User: The target is a bacterial polysaccharide biosynthesis protein, or one domain of it: MKICLVCSSGGHFFTLRSLQELWNRYDRFWVTFPAADTKFFLRTEKAYWAYYPTNRNIKNFIKNLFLAFKILQEQKPDVIISTGAGVAVPFMYMGKILRIKTIYIESLTRIETFSLSGKLAYPVVDCMLVQWPELASKYKRAIYRGQVI

The starting binder is an antibody Fv: VH: EVQLQESGPSLVKPSQTLSLTCSVTGDSITSRIWSWIRKFPGNKLEYMGYIGGKGNTYYHPSLKSRISITRDTSKNQYYLQLNSVTTEDTATYYCARFDLEYWGQGTSVTVSS VL: DIVLTQSPATLSVTPGDSVSLSCRASQSVEDSLHWYQQKSHESPRLLIKYASTLLSGIPSRFSGSGSGTDFTLSINSVETEDFGMYFCQQSDDLPFTFGGGTKLEIK

Backbone model:
């Protein structure tokens, strides 16, 4: 089993690292941004750098969509897992097109409403995990199974 | 209704450990995420970190080497420890629920010799 | 860290005036921007969550607007009880950060 791990740097990266029980025993690669935290913690991992910034940037969204096609065709992962944010969206959509399983994990900070990235991912992902029962109660396809952190 | 109350010393000497307690009533601390925030002289607010319902923690990167947040579920309390304090740690300390809707009253802590 | 810049630092007004307080984020926080009031010797009081949602018990003269990077707290017809400090806070990414505050004071 091969896992594609996609996230922004900072808190999104921290959240995905906190899920190591989920991914640490499987073959995997990362797609994220080159930052102090990601460069340090991924120095022994296979990693790809996505185009940034991603919020309100249609040019980088398109570049990342093409990047997703290239990486996913090259690596052929069985599942794409993301904690967000904007960088996740092109990978979720490309994963759907390429019939790869997609999992989006909404941020702990979203108690009652999806983030923009969560809203955009919701229609296409195979599994939408949320960290609050309040959010799960509002969206039929959103699944609450406890909190990551 | 959820209520939070800070307690602890108001004066701590430099290089010592600041220890504060937050007592929570009206909800179980295992059902939510609970935070520590501080306000410096000059009205600057800083989010320090949290402890989750399962005991997992988050710490502000600038504090990570000297902060610890713990809990006692039988007392419905959670705690802040800040090691190796300096005068720059002088602030009003607040406990709050993670959504920052419910805050304690705050406790003023001065770090001075 | 996401930097929140509040302006102006101080607003001096007469009761009855209408005011707008600004908060600008260093990157988009979408709608994850919240407004607090803090009076002397009190804890912060949440007024508005998610840019525009007024909390129960907060007077309707308070309103919030904006998304992304530019946010505004408006007070229609300021009352004497409204004087104090106002902070914005983002919850889009950890660590949560606060603006430097705007002091609303009597002219």
């Amino acid at each position: 089993m091969k896992i594609c791990l996609v996230c922004s740097s900072g808190g999104h990266f921290f959240t995905l690292r906190s899920l190591q029980e989920l991914w640490n025993r499987y073959d995997r690669f990362w797609v994220t941004f080159p930052a102090a935290d990601t460069k340090f913690f991924l120095r022994t991992e296979k990693a790809y750098w996505a185009y940034y910034p991603t919020n309100r940037n249609i040019k980088n969204f398109i570049k990342n969509l093409f990047l997703a096609f290239k990486i996913l065709q090259e690596q052929k992962p069985d599942v794409i897992i993301s904690t967000g944010a904007g960088v996740a969206v092109p990978f979720m959509y490309m994963g759907k097109i390429l019939r790869i399983k997609t999992i989006y994990i909404e941020s702990l900070t979203r108690i009652e409403t999806f983030s923009l990235s969560g809203k955009l991912a919701y229609p296409v992902v195979d599994c939408m995990l949320v960290q609050w029962p309040e959010l799960a109660s509002k969206y039929k396809r959103a699944i609450y199974r406890g909190q990551v952190i | 209704e959820v209520q939070l109350q800070e307690s602890g010393p108001s004066l701590v000497k430099p290089s010592q450990t600041l220890s504060l307690t937050c007592s929570v009533t009206g909800d179980s601390i295992t059902s939510r995420i609970w935070s520590w925030i501080r306000k410096f002289p000059g009205n600057k607010l800083e989010y320090m970190g949290y402890i989750g319902g399962k005991g997992n923690t988050y710490y502000h990167p600038s504090l990570k080497s000297r902060i610890s947040i713990t809990r006692d579920t039988s007392k419905n309390q959670y705690y802040l420890q800040l090691n190796s304090v300096t005068t720059e740690d002088t602030a009003t300390y607040y406990c709050a629920r993670f959504d920052l809707e419910y805050w304690g009253q705050g406790t003023s802590v001065t770090v001075s010799s | 860290d996401i930097v929140l810049t509040q302006s102006p630092a101080t607003l001096s007004v007469t009761p009855g005036d209408s005011v707008s307080l600004s908060c600008r984020a260093s990157q988009s926080v979408e709608d994850s921007l919240h407004w607090y009031q803090q009076k002397s010797h009190e804890s912060p009081r949440l007024l508005i969550k998610y840019a525009s949602t007024l909390l129960s018990g907060i007077p309707s003269r308070f309103s919030g607007s904006g998304s992304g990077t530019d946010f505004t707290l408006s007070i229609n017809s300021v009352e004497t009880e409204d004087f104090g400090m106002y902070f914005c806070q983002q919850s889009d990414d950890l660590p949560f950060t606060f603006g430097g505050g705007t002091k609303l004071e009597i002219k």

Where do they meet?

Expert: The site includes the target's Gly10 to Phe14, Leu108 to Ser117, Trp132, Glu134 and Ile149. H: and L: mark the binder's heavy and light chains, each numbered sequentially; unprefixed residues are the target's. Structures and outcomes are all computed, so a prediction, not an assay, decides each round.

User: Proline in place of H:Ile33: keep or toss?

Expert: Either; predicted binding is about the same, so the starting design remains the current lead. In CDR-H1, isoleucine packs against Leu108 and Trp132. Proline retains only Trp132, but H:Arg32 now leans on that ring too, perhaps compensating.

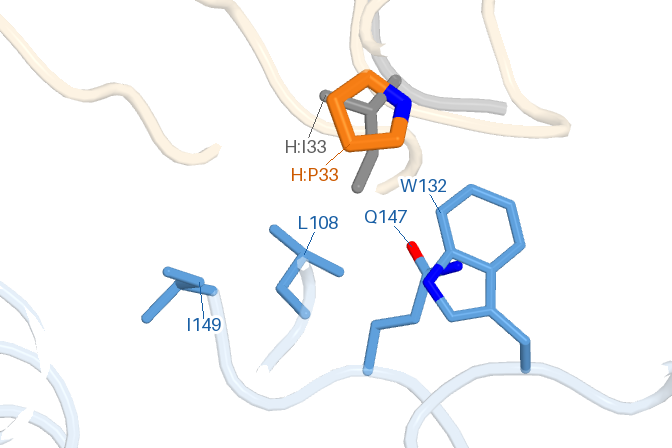
Proline in place of H:Ile33 near Leu108 and Trp132, with the old side chain gray, the new orange and target residues blue. Only one of the repeated predictions is pictured each time, with dashes for its possible hydrogen bonds; a bond that most other predictions lack is treated as absent in the text.

User: Are asparagine in place of H:Arg32, valine in place of H:Phe98 and lysine in place of L:Ser91 favourable together?

Expert: No, they are predicted to be unfavourable. In the lead, the arginine pairs with Glu134, the phenylalanine covers Leu108, Thr109 and Trp132, and the serine's backbone hydrogen-bonds to Thr109. The variant has no reliable pose, and no single mutation can be blamed.

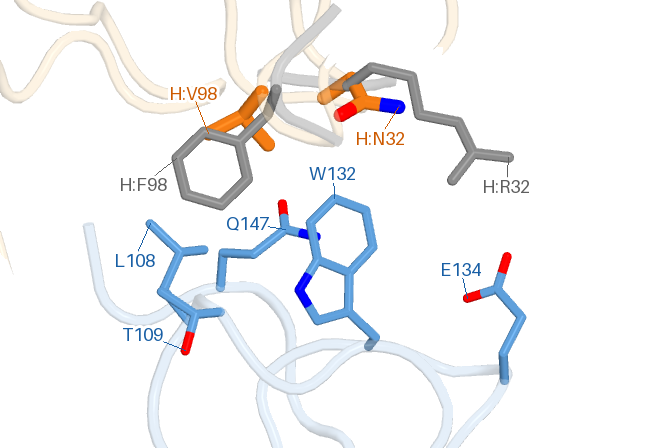
Valine in place of H:Phe98 and asparagine in place of H:Arg32, with Leu108, Thr109, Trp132 and Glu134.

User: Consider phenylalanine in place of L:Pro95. Does it raise, lower or preserve binding?

Expert: It raises predicted binding greatly, giving a new lead. This CDR-L3 proline makes no lasting contact, whereas phenylalanine lies against Gly10, Gly11 and Phe14. Glycines leave backbone exposed, which probably suits a flat ring. Nearby, L:Ser91 gains packing with Thr109, L:Leu94 reaches Phe14, and L:Asp92's backbone bonds to His12.

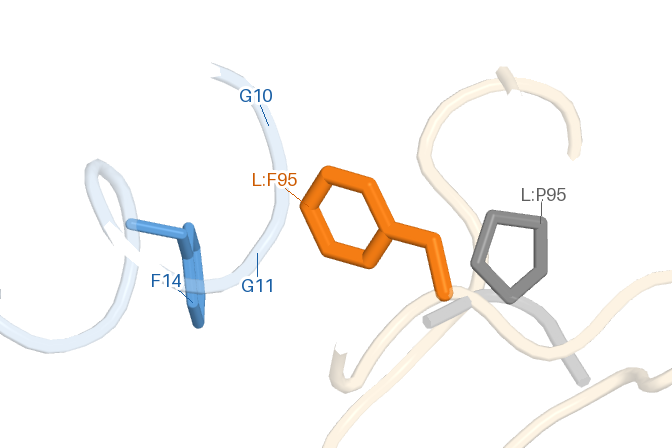
Phenylalanine in place of L:Pro95, with Gly10, Gly11 and Phe14.

User: Valine in place of L:Glu30, serine in place of L:Tyr50 and glutamate in place of L:Asp93: keep or toss?

Expert: Toss; predicted binding worsens sharply. The original glutamate hydrogen-bonds to Ser117 and Leu116's backbone, the tyrosine to Thr109's backbone, and the aspartate to Gly11's. Valine's side chain cannot form such bonds, but with no dependable pose the cause stays open.

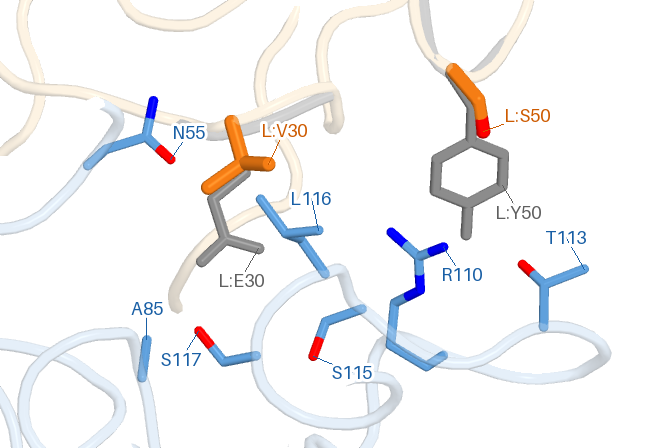
Valine in place of L:Glu30 and serine in place of L:Tyr50, overlaid on the earlier pose near Arg110, Leu116 and Ser117.

User: Is leucine in place of L:Glu30 favourable by itself?

Expert: No, it is predicted to be strongly unfavourable, and the pose is uncertain. Leucine is similar in size but cannot accept hydrogen bonds from Leu116 and Ser117, suggesting that this CDR-L1 position needs its polar tip.

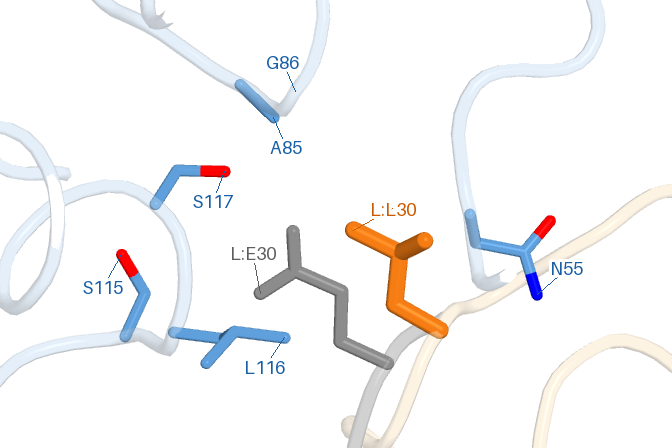
Leucine in place of L:Glu30, with Ser115, Leu116 and Ser117.

User: Consider phenylalanine in place of both H:Ile33 and H:Tyr58, with proline in place of L:Phe95. What happens to binding?

Expert: The prediction falls. H:Phe33 keeps Leu108 and Trp132 and adds Gln147, but position 58 lets go of Phe14. Proline gives up the glycines and Phe14, and the neighbouring contacts with His12 and Phe14 vanish. That reversion is a likely cause, though not isolated here.

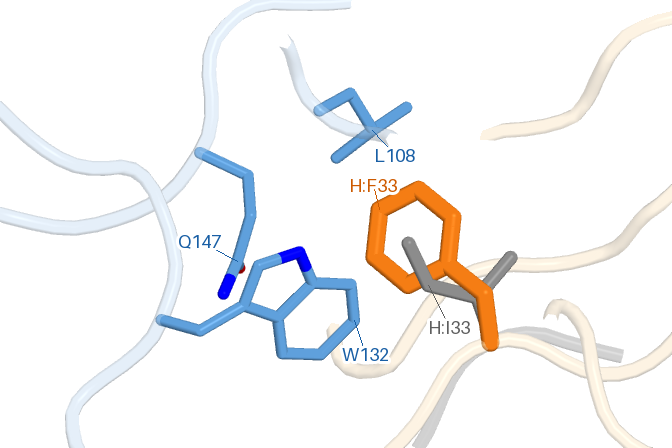
Phenylalanine in place of H:Ile33, with Leu108, Trp132 and Gln147.

User: Glutamine in place of H:Arg32: keep or toss?

Expert: Either; predicted binding hardly moves, and the lead keeps arginine. Glutamine loses the Glu134 salt bridge and only grazes Trp132, while L:Lys49 pairs with Glu112. The lost bridge seems dispensable, or is offset by the other.

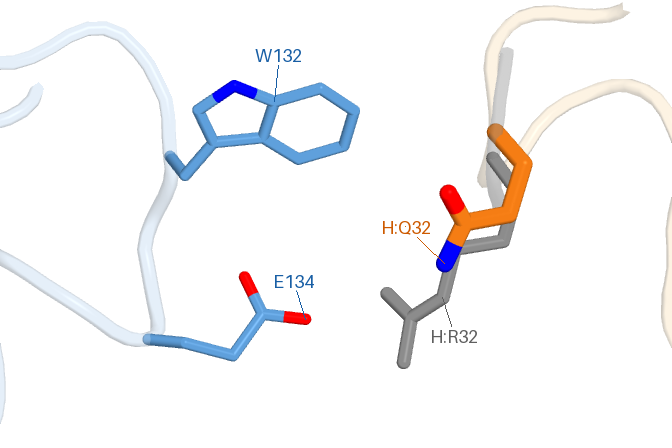
Glutamine in place of H:Arg32, with Trp132 and Glu134.

User: Are serine in place of H:Asn56, histidine in place of L:Tyr50 and glutamate in place of L:Asp92 favourable?

Expert: Yes, they are predicted to be favourable, and all three enter the lead. Serine preserves the bond to Ile149's backbone and also packs against that residue. Histidine stays against Arg110 but drops the Thr109 bond. Glutamate keeps its backbone bond to His12 and adds a side-chain bond, plausibly through longer reach. The credit cannot be divided.

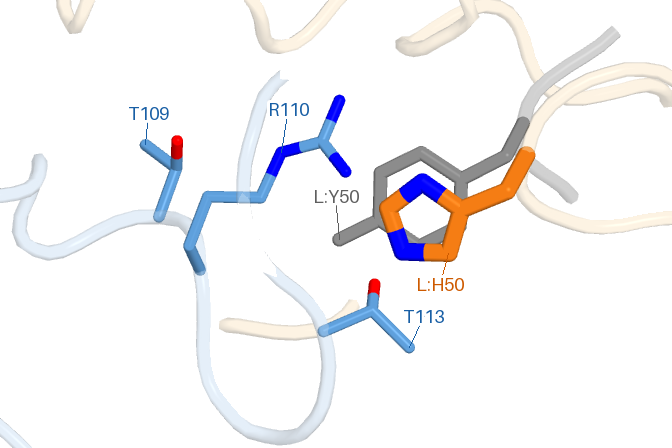
Histidine in place of L:Tyr50, with Thr109, Arg110 and Thr113.

User: Consider lysine in place of H:Arg32, histidine in place of L:Asp93 and tyrosine in place of L:Leu94. Does binding rise, fall or hold?

Expert: It falls steeply in the prediction. Lysine retains the Glu134 bridge, but histidine merely brushes Gly11, where aspartate bonded to the backbone. Tyrosine keeps leucine's Phe14 and Leu108 contacts, leaves Gly11, and reaches Thr15, Thr109 and Ile149. Meanwhile L:Glu30 loses its Ser117 bond and L:Glu92 its backbone bond to His12, so the bulkier loop may sit differently.

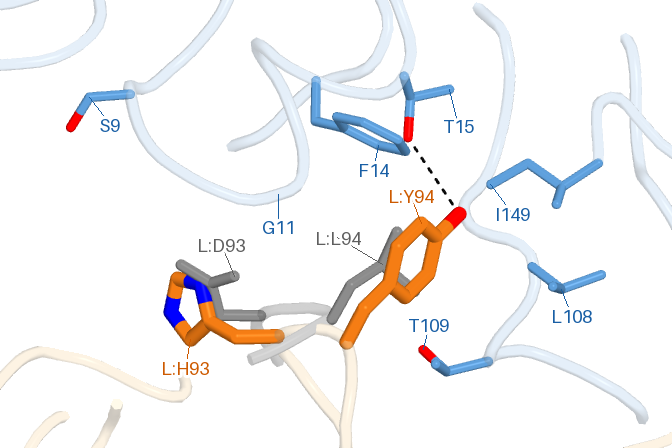
Tyrosine in place of L:Leu94 and histidine in place of L:Asp93, with Gly11, Phe14, Thr15 and Leu108.

User: Glutamate in place of H:Phe98, histidine in place of L:Asp31 and glycine in place of L:Phe95: keep or toss?

Expert: Toss; predicted binding is much worse, with no trustworthy pose. Together they put a charge by greasy Leu108, remove Arg110's salt-bridge partner and strip the ring from Gly10 and Gly11. Any of these could matter.

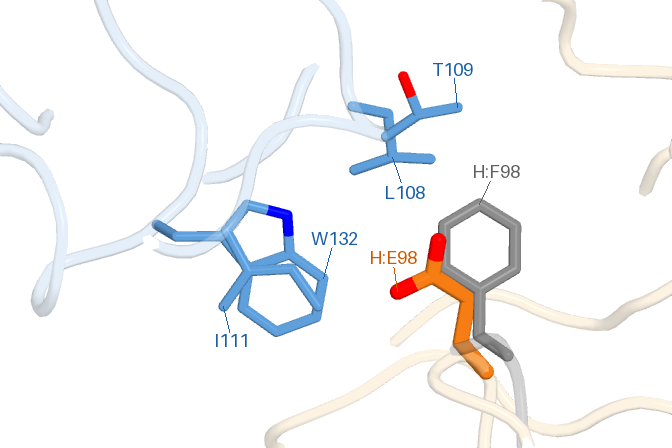
Glutamate in place of H:Phe98, with Leu108, Thr109, Ile111 and Trp132.

User: Are methionine in place of H:Tyr58, serine in place of H:Asp99 and glutamate in place of L:Thr53 favourable?

Expert: Yes, the prediction improves, and this becomes the current lead. Flexible, nonpolar methionine settles against Phe14, which the CDR-H2 tyrosine no longer holds steadily. Position 99 only skims Ile111 either way, and position 53 makes no steady contact. Methionine is the visible explanation, but is not tested alone.

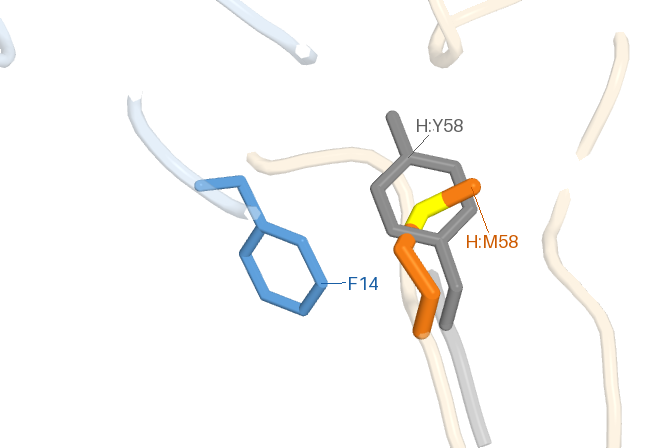
Methionine in place of H:Tyr58, with Phe14.

User: Consider tyrosine in place of H:Phe98, glutamine in place of L:Asp93 and leucine in place of L:Phe96. How does binding respond?

Expert: Predicted binding drops heavily, leaving no convincing pose. In the lead, both rings press on Thr109 and the aspartate bonds to Gly11's backbone. An added hydroxyl, a lost charge or a lost ring might each disturb that fit.

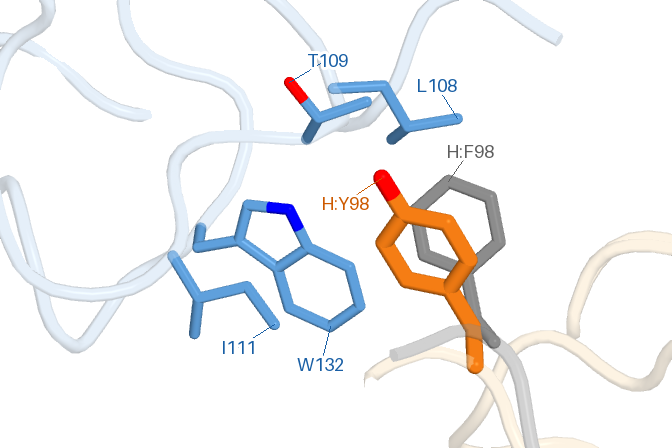
Tyrosine in place of H:Phe98, overlaid on the earlier pose near Leu108, Thr109 and Trp132.

User: Threonine in place of L:Ser91: keep or toss?

Expert: Toss; predicted binding worsens. Threonine still touches Thr109 but loses the backbone hydrogen bond. H:Tyr50 and H:Phe98 leave Leu108, and H:Ser56 loses its Ile149 bond. Despite new contacts elsewhere, the extra methyl seems to nudge the interface out of place.

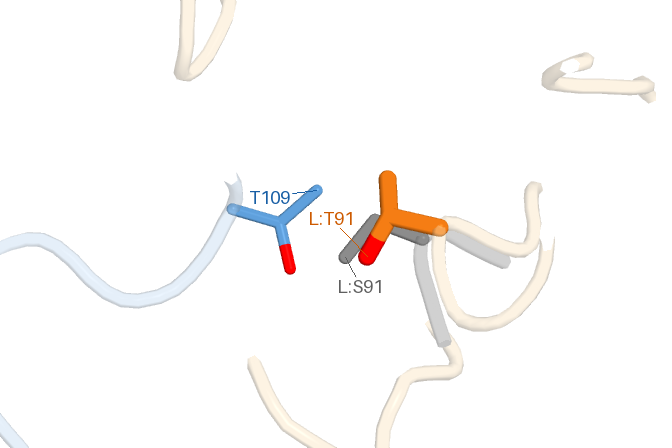
Threonine in place of L:Ser91, with Thr109.

User: Are leucine in place of L:Glu30, glutamate in place of L:His50 and serine in place of L:Phe95 favourable?

Expert: No, they are predicted to be very unfavourable, and the pose is unresolved. They remove the carboxylate bonded to Leu116 and Ser117, a histidine grazing Arg110, and the ring on the glycines and Phe14. The leucine is damaging alone in an earlier round, so it may suffice.

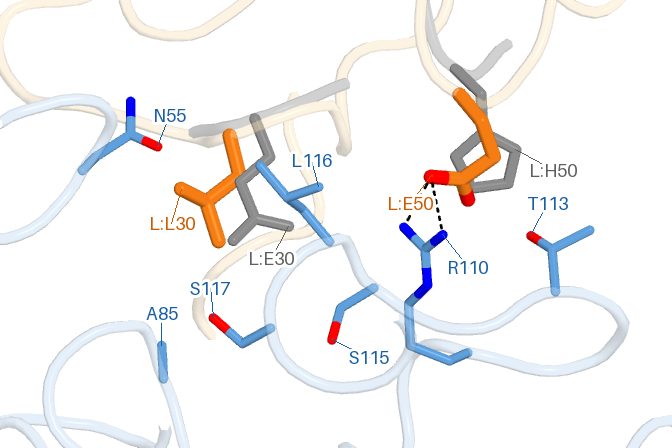
Leucine in place of L:Glu30 and glutamate in place of L:His50, with Arg110, Leu116 and Ser117.

User: Which design comes out best?

Expert: The current lead, predicted to bind far better than the start. It carries H:Ser56, H:Met58, H:Ser99, L:His50, L:Glu53, L:Glu92 and L:Phe95, and its modelled interface is confident.

Its sequence is: VH: EVQLQESGPSLVKPSQTLSLTCSVTGDSITSRIWSWIRKFPGNKLEYMGYIGGKGSTMYHPSLKSRISITRDTSKNQYYLQLNSVTTEDTATYYCARFSLEYWGQGTSVTVSS VL: DIVLTQSPATLSVTPGDSVSLSCRASQSVEDSLHWYQQKSHESPRLLIKHASELLSGIPSRFSGSGSGTDFTLSINSVETEDFGMYFCQQSEDLFFTFGGGTKLEIK

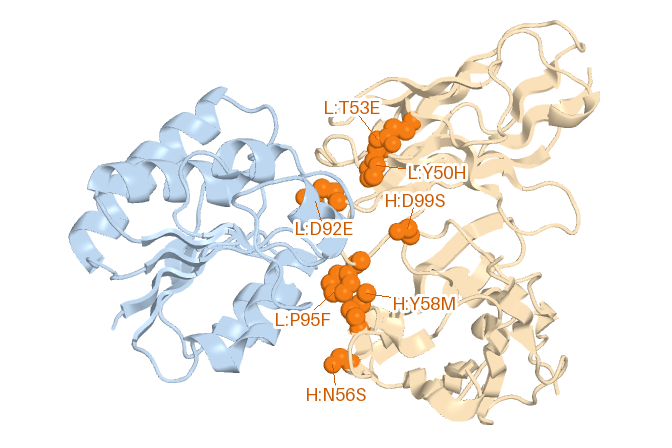
The final complex, with the target pale blue, the binder pale orange and changed side chains as orange spheres.

User: What does this target want from a binder?

Expert: Single mutations give the clearest evidence. The predictions favour an aromatic ring at L:95 over Gly10, Gly11 and Phe14, glutamate at L:30 for Leu116 and Ser117, and a small serine at L:91 beside Thr109. H:32 tolerates glutamine, and H:33 proline.

Less certainly, they favour phenylalanines at H:98 and L:96 around Thr109, acidic side chains at L:31, L:92 and L:93 facing Arg110, His12 and Gly11, methionine at H:58 against Phe14, and serine at H:56 by Ile149. They argue against a greasy residue at L:30, branching at L:91 and giving up the ring at L:95.